The target is an Xcc1710-like domain-containing protein from Burkholderiaceae, possibly a single domain of it: MKLHQESLQANNAVTAYGPDYVDINKERFTHSVVVQPTGPVQAWPVNSFTALQPEHFAALLDGTPEVVIFGSGQRLRFPHPRLTSALTSVRIGVETMDFQAACRTYNILMAEGRKVTAVLLIENETSA

The starting binder is a nanobody (VHH): EVQLVESGGGLVQPGGSLRLSCAASGFKLSKYDISWVRQAPGKGLEWIGYIDEDGKTDYNPSLKSLVTISRDNSKNTLYLQMNSLRAEDTATYYCARLEEVTGSLHGPKPDEKEYWGQGTTVTVSS

Predicted structure:
Amino acid sequence: MKLHQESLQANNAVTAYGPDYVDINKERFTHSVVVQPTGPVQAWPVNSFTALQPEHFAALLDGTPEVVIFGSGQRLRFPHPRLTSALTSVRIGVETMDFQAACRTYNILMAEGRKVTAVLLIENETSA
Amino acid sequence: EVQLVESGGGLVQPGGSLRLSCAASGFKLSKYDISWVRQAPGKGLEWIGYIDEDGKTDYNPSLKSLVTISRDNSKNTLYLQMNSLRAEDTATYYCARLEEVTGSLHGPKPDEKEYWGQGTTVTVSS
């Protein structure tokens, strides 16, 4: 007998990804997103790594995560600590990885029942 | 030409202490923010702390009680003192010169580079 087959809280799962998109529960997003295990997928208003500001990470406090997974896009880039200080100052862990690793790591932690937030950067270098 | 070389890693017992070094060449450490970052097996990169141009330090509060960063400008060397080590502190430890983001008002920077050492591995095990 399966327990919790009709979970009252549908979990957000990454179901596919590509160079310029991510699918959460089969819904496609072509912009940067904030993903939490429950609740709506949110747009993250950043479309390039060089445009990151502290406020973009500070907004992630609202979900009260235990850990934030930052997917820096197609290649691994590490945000300067001043960008993530709002999270680290309240002891929220921030782990940085490339997009593919971030999607997989989010799914693993979400499936383990962790309070994880994935913030996934999808860059639009042509929208200057 | 910019190089960062970490050393001092090794096997240490729980509760032990270890001092890591980061020797820089090709630039002066005192001119940049220099960070310590670690990666535990199977995890992403986690920031430990940095020392700025003026010698002021800032730490990840989750690790602050375990670590102290210092710099010897005459040797162009950065240090990470770690105390009361636990198994979860097992990781590869890196020093890095990270590109500081200056704001959203500017277009693409000509050559934004992160400079990393190869890392030194710390294993905390009995």

Residues are numbered sequentially along each chain, without an antibody numbering scheme. The site centres on the target's loop residues Leu76, Phe78 and His80 and the helical Pro81 and Arg82. It extends to Thr88, Ser89 and Arg91 and to a strand carrying Glu95 and Thr96.

In the starting binder, framework residues Val37, Leu45, Trp47 and Trp116 join Leu98 of CDR3 around the target's Phe78. Binder Asp33 and Glu100 form salt bridges with target Arg82, and binder residues 43 to 45 lie against the strand. The best design at any point serves as the template for the next mutant. All structures and effects described here are computed, and none has been confirmed by experiment.

Consider Glu100 to Asp, in the binder's CDR3. Relative to the template, predicted affinity is neither raised nor lowered. The shorter acid still rests on target His80 and keeps the salt bridge with Arg82, while binder Thr102 gains contact with target Arg82 and Leu83. Either length seems able to deliver the charge, and the template keeps Glu100.

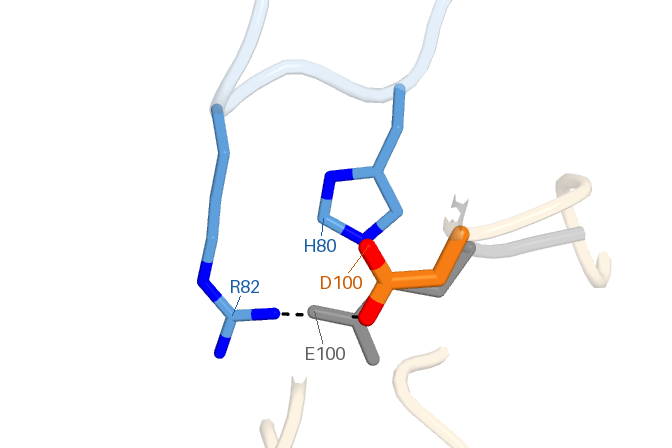
Glu100 to Asp beside target His80 and Arg82, with the old side chain in gray, the new one in orange and target residues in blue. In every panel, a dashed line is a polar contact in that particular model; only those that persist from model to model count as bonds in the text.

Tyr50 to Arg with Glu112 to Arg on the binder: predicted binding is far down on the template, and no reliable pose emerges. Tyr50, in CDR2, lies against target Pro81 and Arg82, whereas Glu112, in CDR3, has no stable contact. An arginine at position 50 could repel Arg82, but this mutant cannot separate the two replacements.

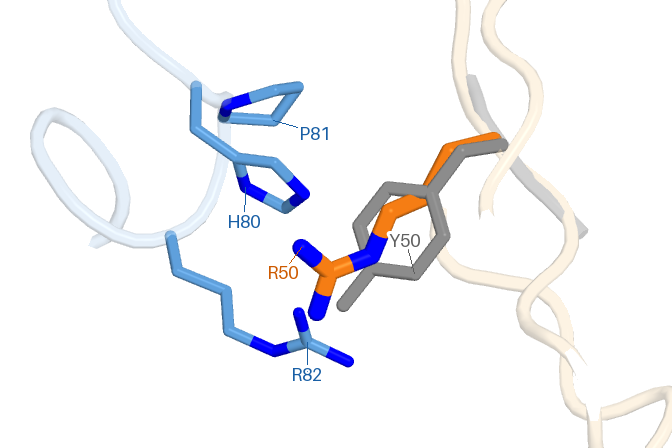
Tyr50 to Arg, laid onto the template's pose, with target His80, Pro81 and Arg82.

Computed against the template, Glu114 to Arg is strongly negative for binding. This CDR3 glutamate lies against target Arg77 and hydrogen-bonds to the backbone of Phe78. With arginine, the binder cannot be placed with confidence. Reversing the charge beside a basic target residue is a plausible cause.

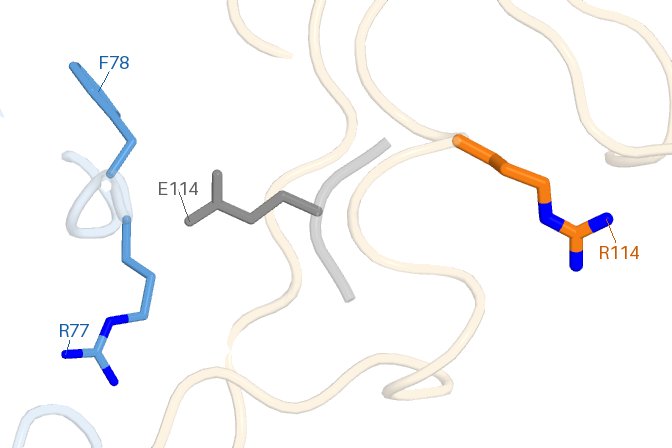
Glu114 to Arg, overlaid on the template's pose, with target Arg77 and Phe78.

In predicted binding, the Asp33 to Glu mutant is improved. Both acids at this CDR1 position hydrogen-bond to target His80 and form a salt bridge with Arg82, so the extra methylene may let the carboxylate reach the same partners with less strain. The gain comes even though binder Trp47 loses target Thr88 and binder Glu114 loses its hydrogen bond to target Phe78. Glu33 enters the template.

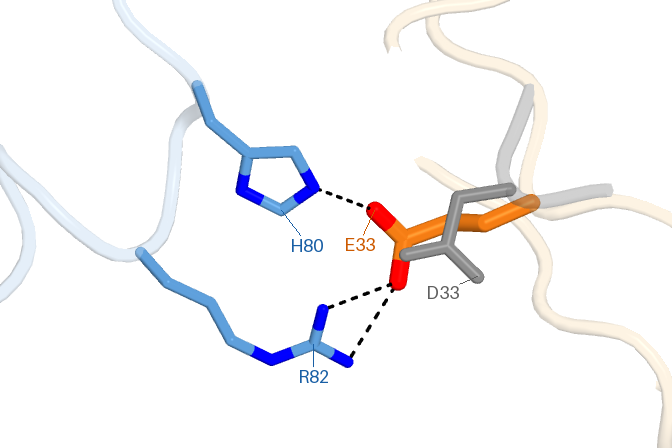
Asp33 to Glu, with target His80 and Arg82.

Judged against the new template, the Pro110 to Leu mutant has a modelled hold that is neither firmer nor looser. Neither residue makes a lasting contact from this part of CDR3. The loop apparently does without proline's rigidity, and leucine finds no target surface to cover. Pro110 stays.

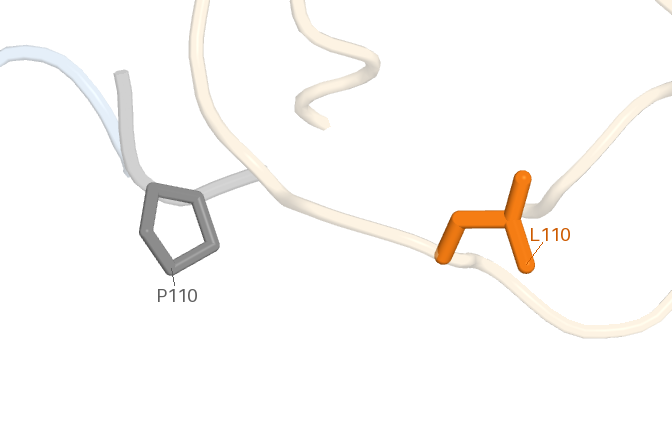
Pro110 to Leu, with the template laid onto the mutant's pose and no target residue near enough to draw.

If we introduce Glu114 to Ile, we see much looser predicted binding. In the current template the glutamate only grazes target Phe49 and Phe78, yet the mutant has no dependable pose. Such light contacts do not explain so large a loss. Since isoleucine is neutral, removing the acid may be harmful even without adding a positive charge.

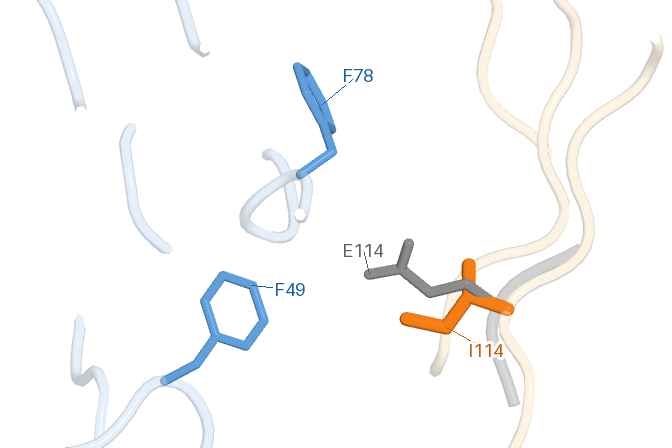
Glu114 to Ile, laid onto the template's pose, with target Phe49 and Phe78.

Consider Tyr50 to Arg together with Asp111 to Lys. Predicted affinity is greatly lowered relative to the template, and the binder's placement becomes uncertain. The aromatic ring that covers target Pro81 is gone, while Asp111, in CDR3, has no regular contact to lose. Both replacements make the binder more positive near an arginine-rich site, and either could contribute.

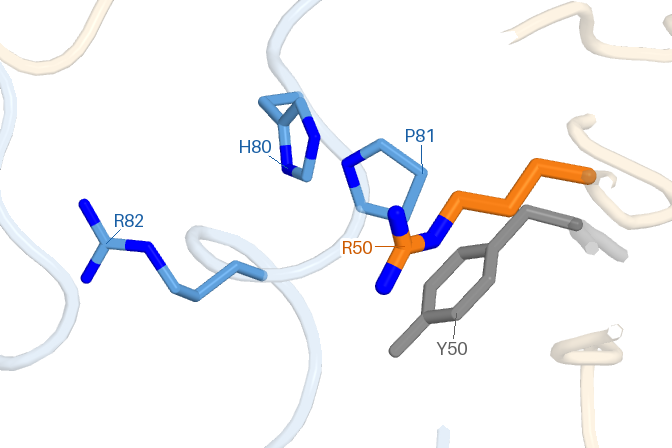
Tyr50 to Arg, with target His80, Pro81 and Arg82.

Leu98 to Ser on the binder sends predicted binding sharply down from the template. This CDR3 leucine sits against target Phe78 and Pro81, and the serine mutant yields no trustworthy pose. A small polar side chain probably leaves a gap where these two rings need a nonpolar partner.

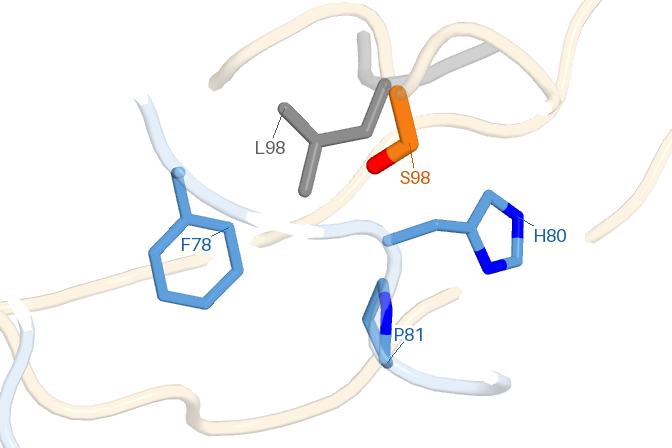
Leu98 to Ser, with target Phe78, His80 and Pro81.

For Asp52 to Thr with Val101 to Arg, the computed outcome against the template is positive for binding. In CDR2, Asp52 has no consistent contact, and threonine just brushes target Arg82. In CDR3, Val101 rests on target His80 and Leu83, whereas arginine finds no steady partner. These contacts do not account for the gain, and neither replacement can be credited alone. Both join Glu33 in the template.

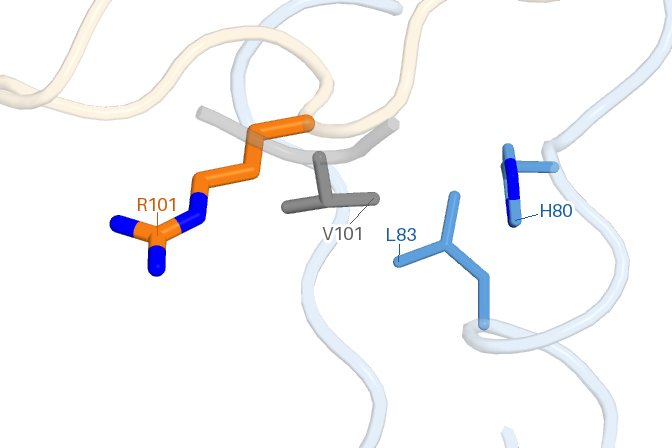
Val101 to Arg, with target His80 and Leu83.

Binding-wise, the mutant carrying only Tyr50 to Arg is predicted to be severely impaired. In this template the tyrosine covers target Pro81 and hydrogen-bonds to Arg82, and with arginine no convincing complex is found. The replacement is therefore damaging without any accompanying change at 111 or 112. It likely trades a useful ring and hydrogen bond for repulsion between like charges.

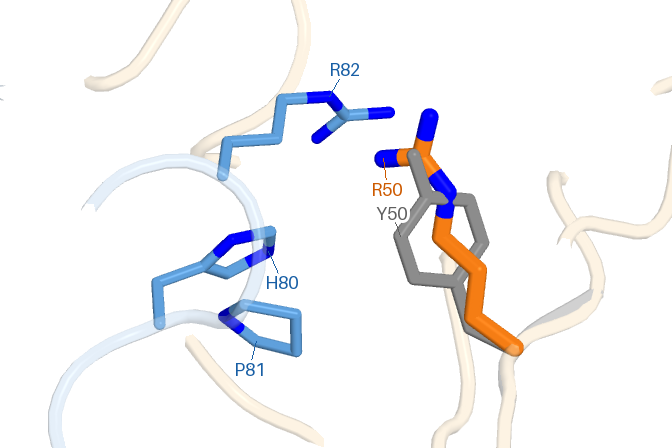
Tyr50 to Arg, superimposed on the template's pose, with target His80, Pro81 and Arg82.

Judged against the template, the Glu99 to Gly mutant is expected to hold the target about as firmly. Either residue at this CDR3 position only skims target His80, and binder Pro61 loses contact with target Arg91 at no evident cost. This acid appears dispensable, but the template retains it.

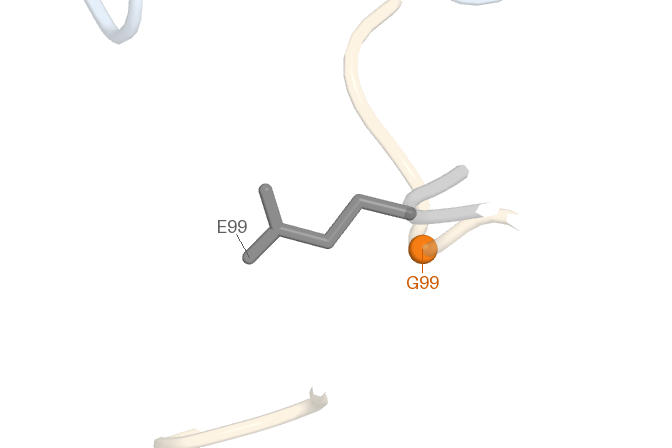
Glu99 to Gly, with no target residue close enough to show.

If we introduce Glu33 to Lys and Glu100 to Gln, the prediction is far looser binding than the template's, with no settled pose. Glu33 supplies a hydrogen bond to target His80 and a salt bridge to Arg82, and Glu100 touches both lightly in this template. Reversing one charge and neutralising the other presumably leaves Arg82 facing a repulsive surface, though the share of each is unknown.

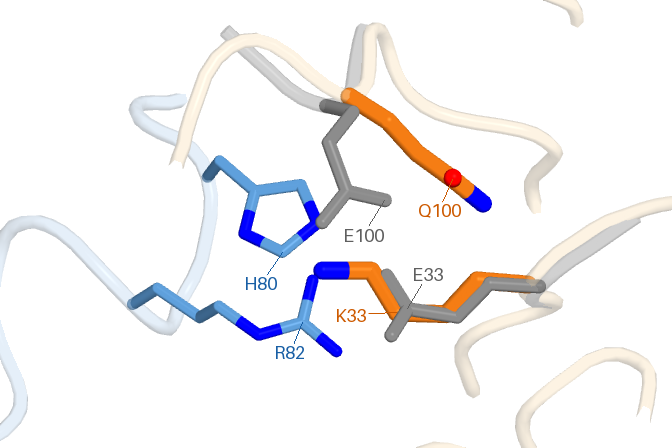
Glu33 to Lys and Glu100 to Gln, laid onto the template's pose, with target His80 and Arg82.

Consider Glu33 to Trp. Relative to the template, computed affinity is lowered a great deal, and the binder has no well-defined position. An indole cannot replace the salt bridge to target Arg82 and may be too bulky for the spot where glutamate bonds to His80. Taken with the aspartate result, this suggests that position 33 needs an acid, preferably the longer one.

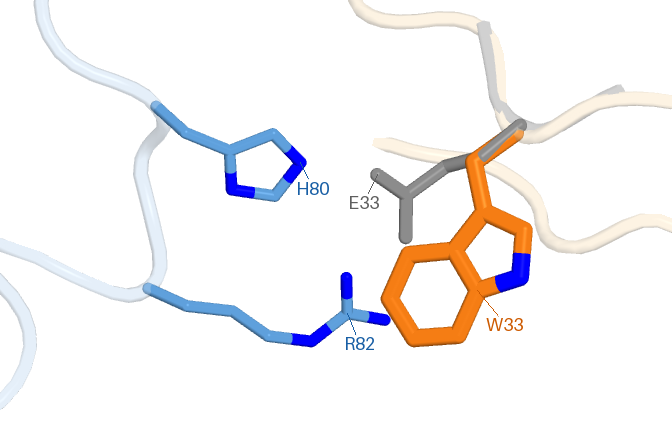
Glu33 to Trp, overlaid on the template's pose, with target His80 and Arg82.

Glu100 to Ser on the binder: modelled binding is down against the template. Glutamate lightly touches target His80 and Arg82, while serine keeps only the slight contact with His80. Since aspartate is tolerated here in the starting design, the likely loss is negative charge near Arg82, which can attract even without close packing.

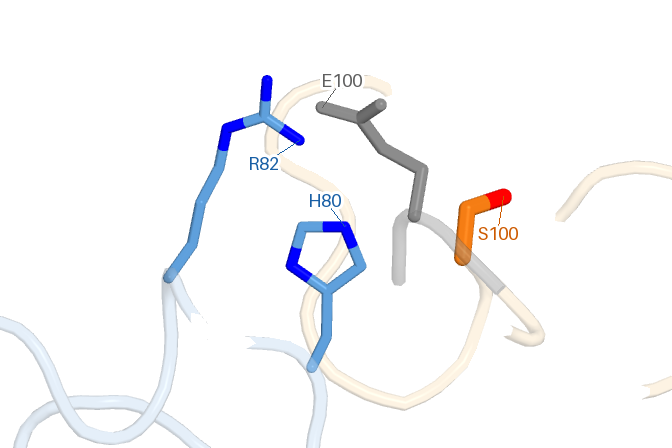
Glu100 to Ser, with target His80 and Arg82.

Computed against the template, Glu114 to Asp comes out positive for binding. Both acids make only glancing contact with target Phe78, and binder Leu98 loses a contact with target His80, so the contacts offer no clear explanation. Aspartate keeps the charge that arginine and isoleucine remove, and may hold it in a better position. Asp114 is carried into the template.

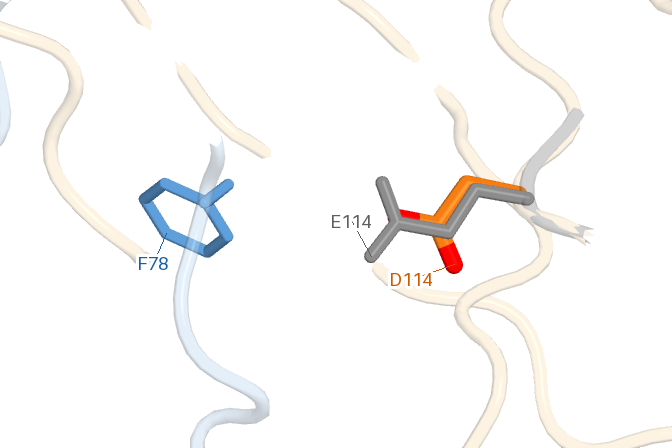
Glu114 to Asp, with target Phe78.

In predicted binding, the Glu99 to Arg mutant is heavily impaired. The faint contact with target His80 disappears and the pose shifts, separating binder Lys43 from target Glu95 and binder Glu100 from target His80. Because glycine is tolerated here, arginine's bulk or positive charge is a likelier cause than the missing acid.

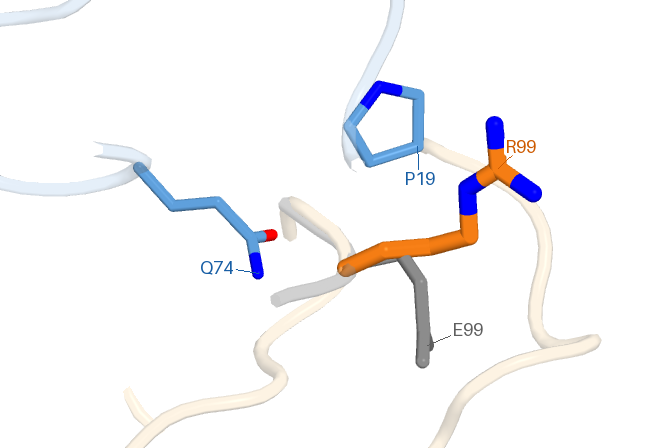
Glu99 to Arg, with the template laid onto the mutant's pose and target Pro19 and Gln74 drawn.

Set against the template, the Asp114 to Tyr mutant has a far looser predicted hold. Tyrosine presses on target Phe78, which aspartate scarcely reaches, but the pose moves and binder Leu98 leaves target Phe78 and Pro81. Binder Tyr50 gains target His80, and binder Pro61 swaps its packing against target Arg91 for a backbone hydrogen bond. The new contacts apparently cannot repay the loss of the acid and the displaced leucine.

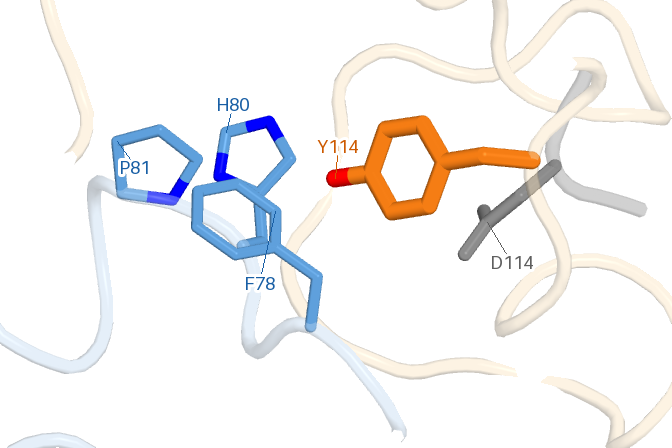
Asp114 to Tyr, with target Phe78, His80 and Pro81.

If we introduce Ser35 to Ile, in CDR1, we can expect looser binding than the template's. Serine is barely within reach of target Pro81, while isoleucine lies against both Phe78 and Pro81. Binder Leu98 loses those same partners, and binder Pro61 loses target Arg91. The larger side chain seems to compete for a surface that is already covered, and Ser35 stays.

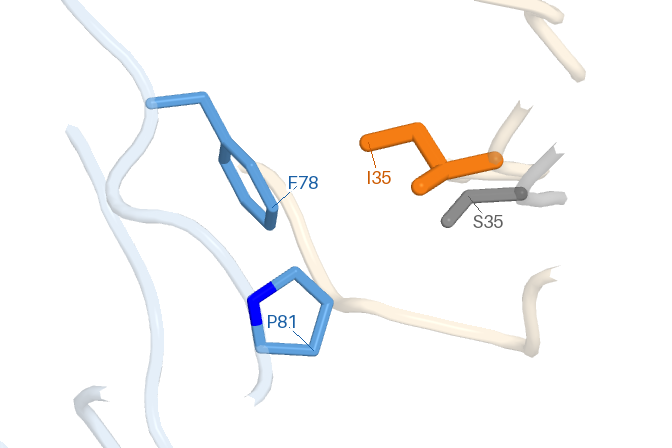
Ser35 to Ile, with target Phe78 and Pro81.

The best design overall carries Asp33 to Glu, Asp52 to Thr, Val101 to Arg and Glu114 to Asp. It is predicted to bind far better than the start, and its interface is modelled with confidence.

Its sequence is: EVQLVESGGGLVQPGGSLRLSCAASGFKLSKYEISWVRQAPGKGLEWIGYITEDGKTDYNPSLKSLVTISRDNSKNTLYLQMNSLRAEDTATYYCARLEERTGSLHGPKPDEKDYWGQGTTVTVSS

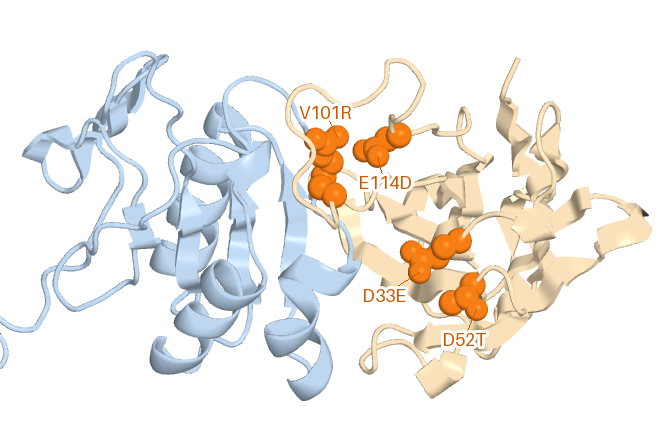
The whole final complex, with the target in pale blue, the binder in pale orange and the side chains that differ from the start as orange spheres.

Against this target, the predictions favor a nonpolar seat for its Phe78 and Pro81. Binder Val37, Leu45, Trp47, Leu98 and Trp116 surround the phenylalanine, and Trp47, Tyr50 and Leu98 cover the proline. Binder Gly44 and Leu45 hydrogen-bond through their backbones to target Glu95 and Thr96, while binder Pro61 rests on target Thr88, Ser89 and Arg91. No mutant alters these framework positions, so their importance is inferred from contacts alone. Leucine at 98 has direct support, and it appears to do best with a small neighbour at 35.

Around the target's His80 and Arg82, the predictions favor glutamate at binder position 33, an acid at 100 and tyrosine at 50. They also favor an acid at 114, preferably aspartate, despite its slight contact. Thr52 and Arg101 are supported only as a pair, while glycine at 99 and leucine at 110 make little difference.

The replacements to avoid, on these predictions, are arginine at binder positions 50, 99 or 114, loss of the acid at 33, 100 or 114, serine at 98, and added bulk that draws Leu98 off the target. The warning about positive charge depends on position, since the best design carries Arg101, but the side chains that meet the target's Arg82 most closely are best kept as acids and a hydrogen-bonding tyrosine.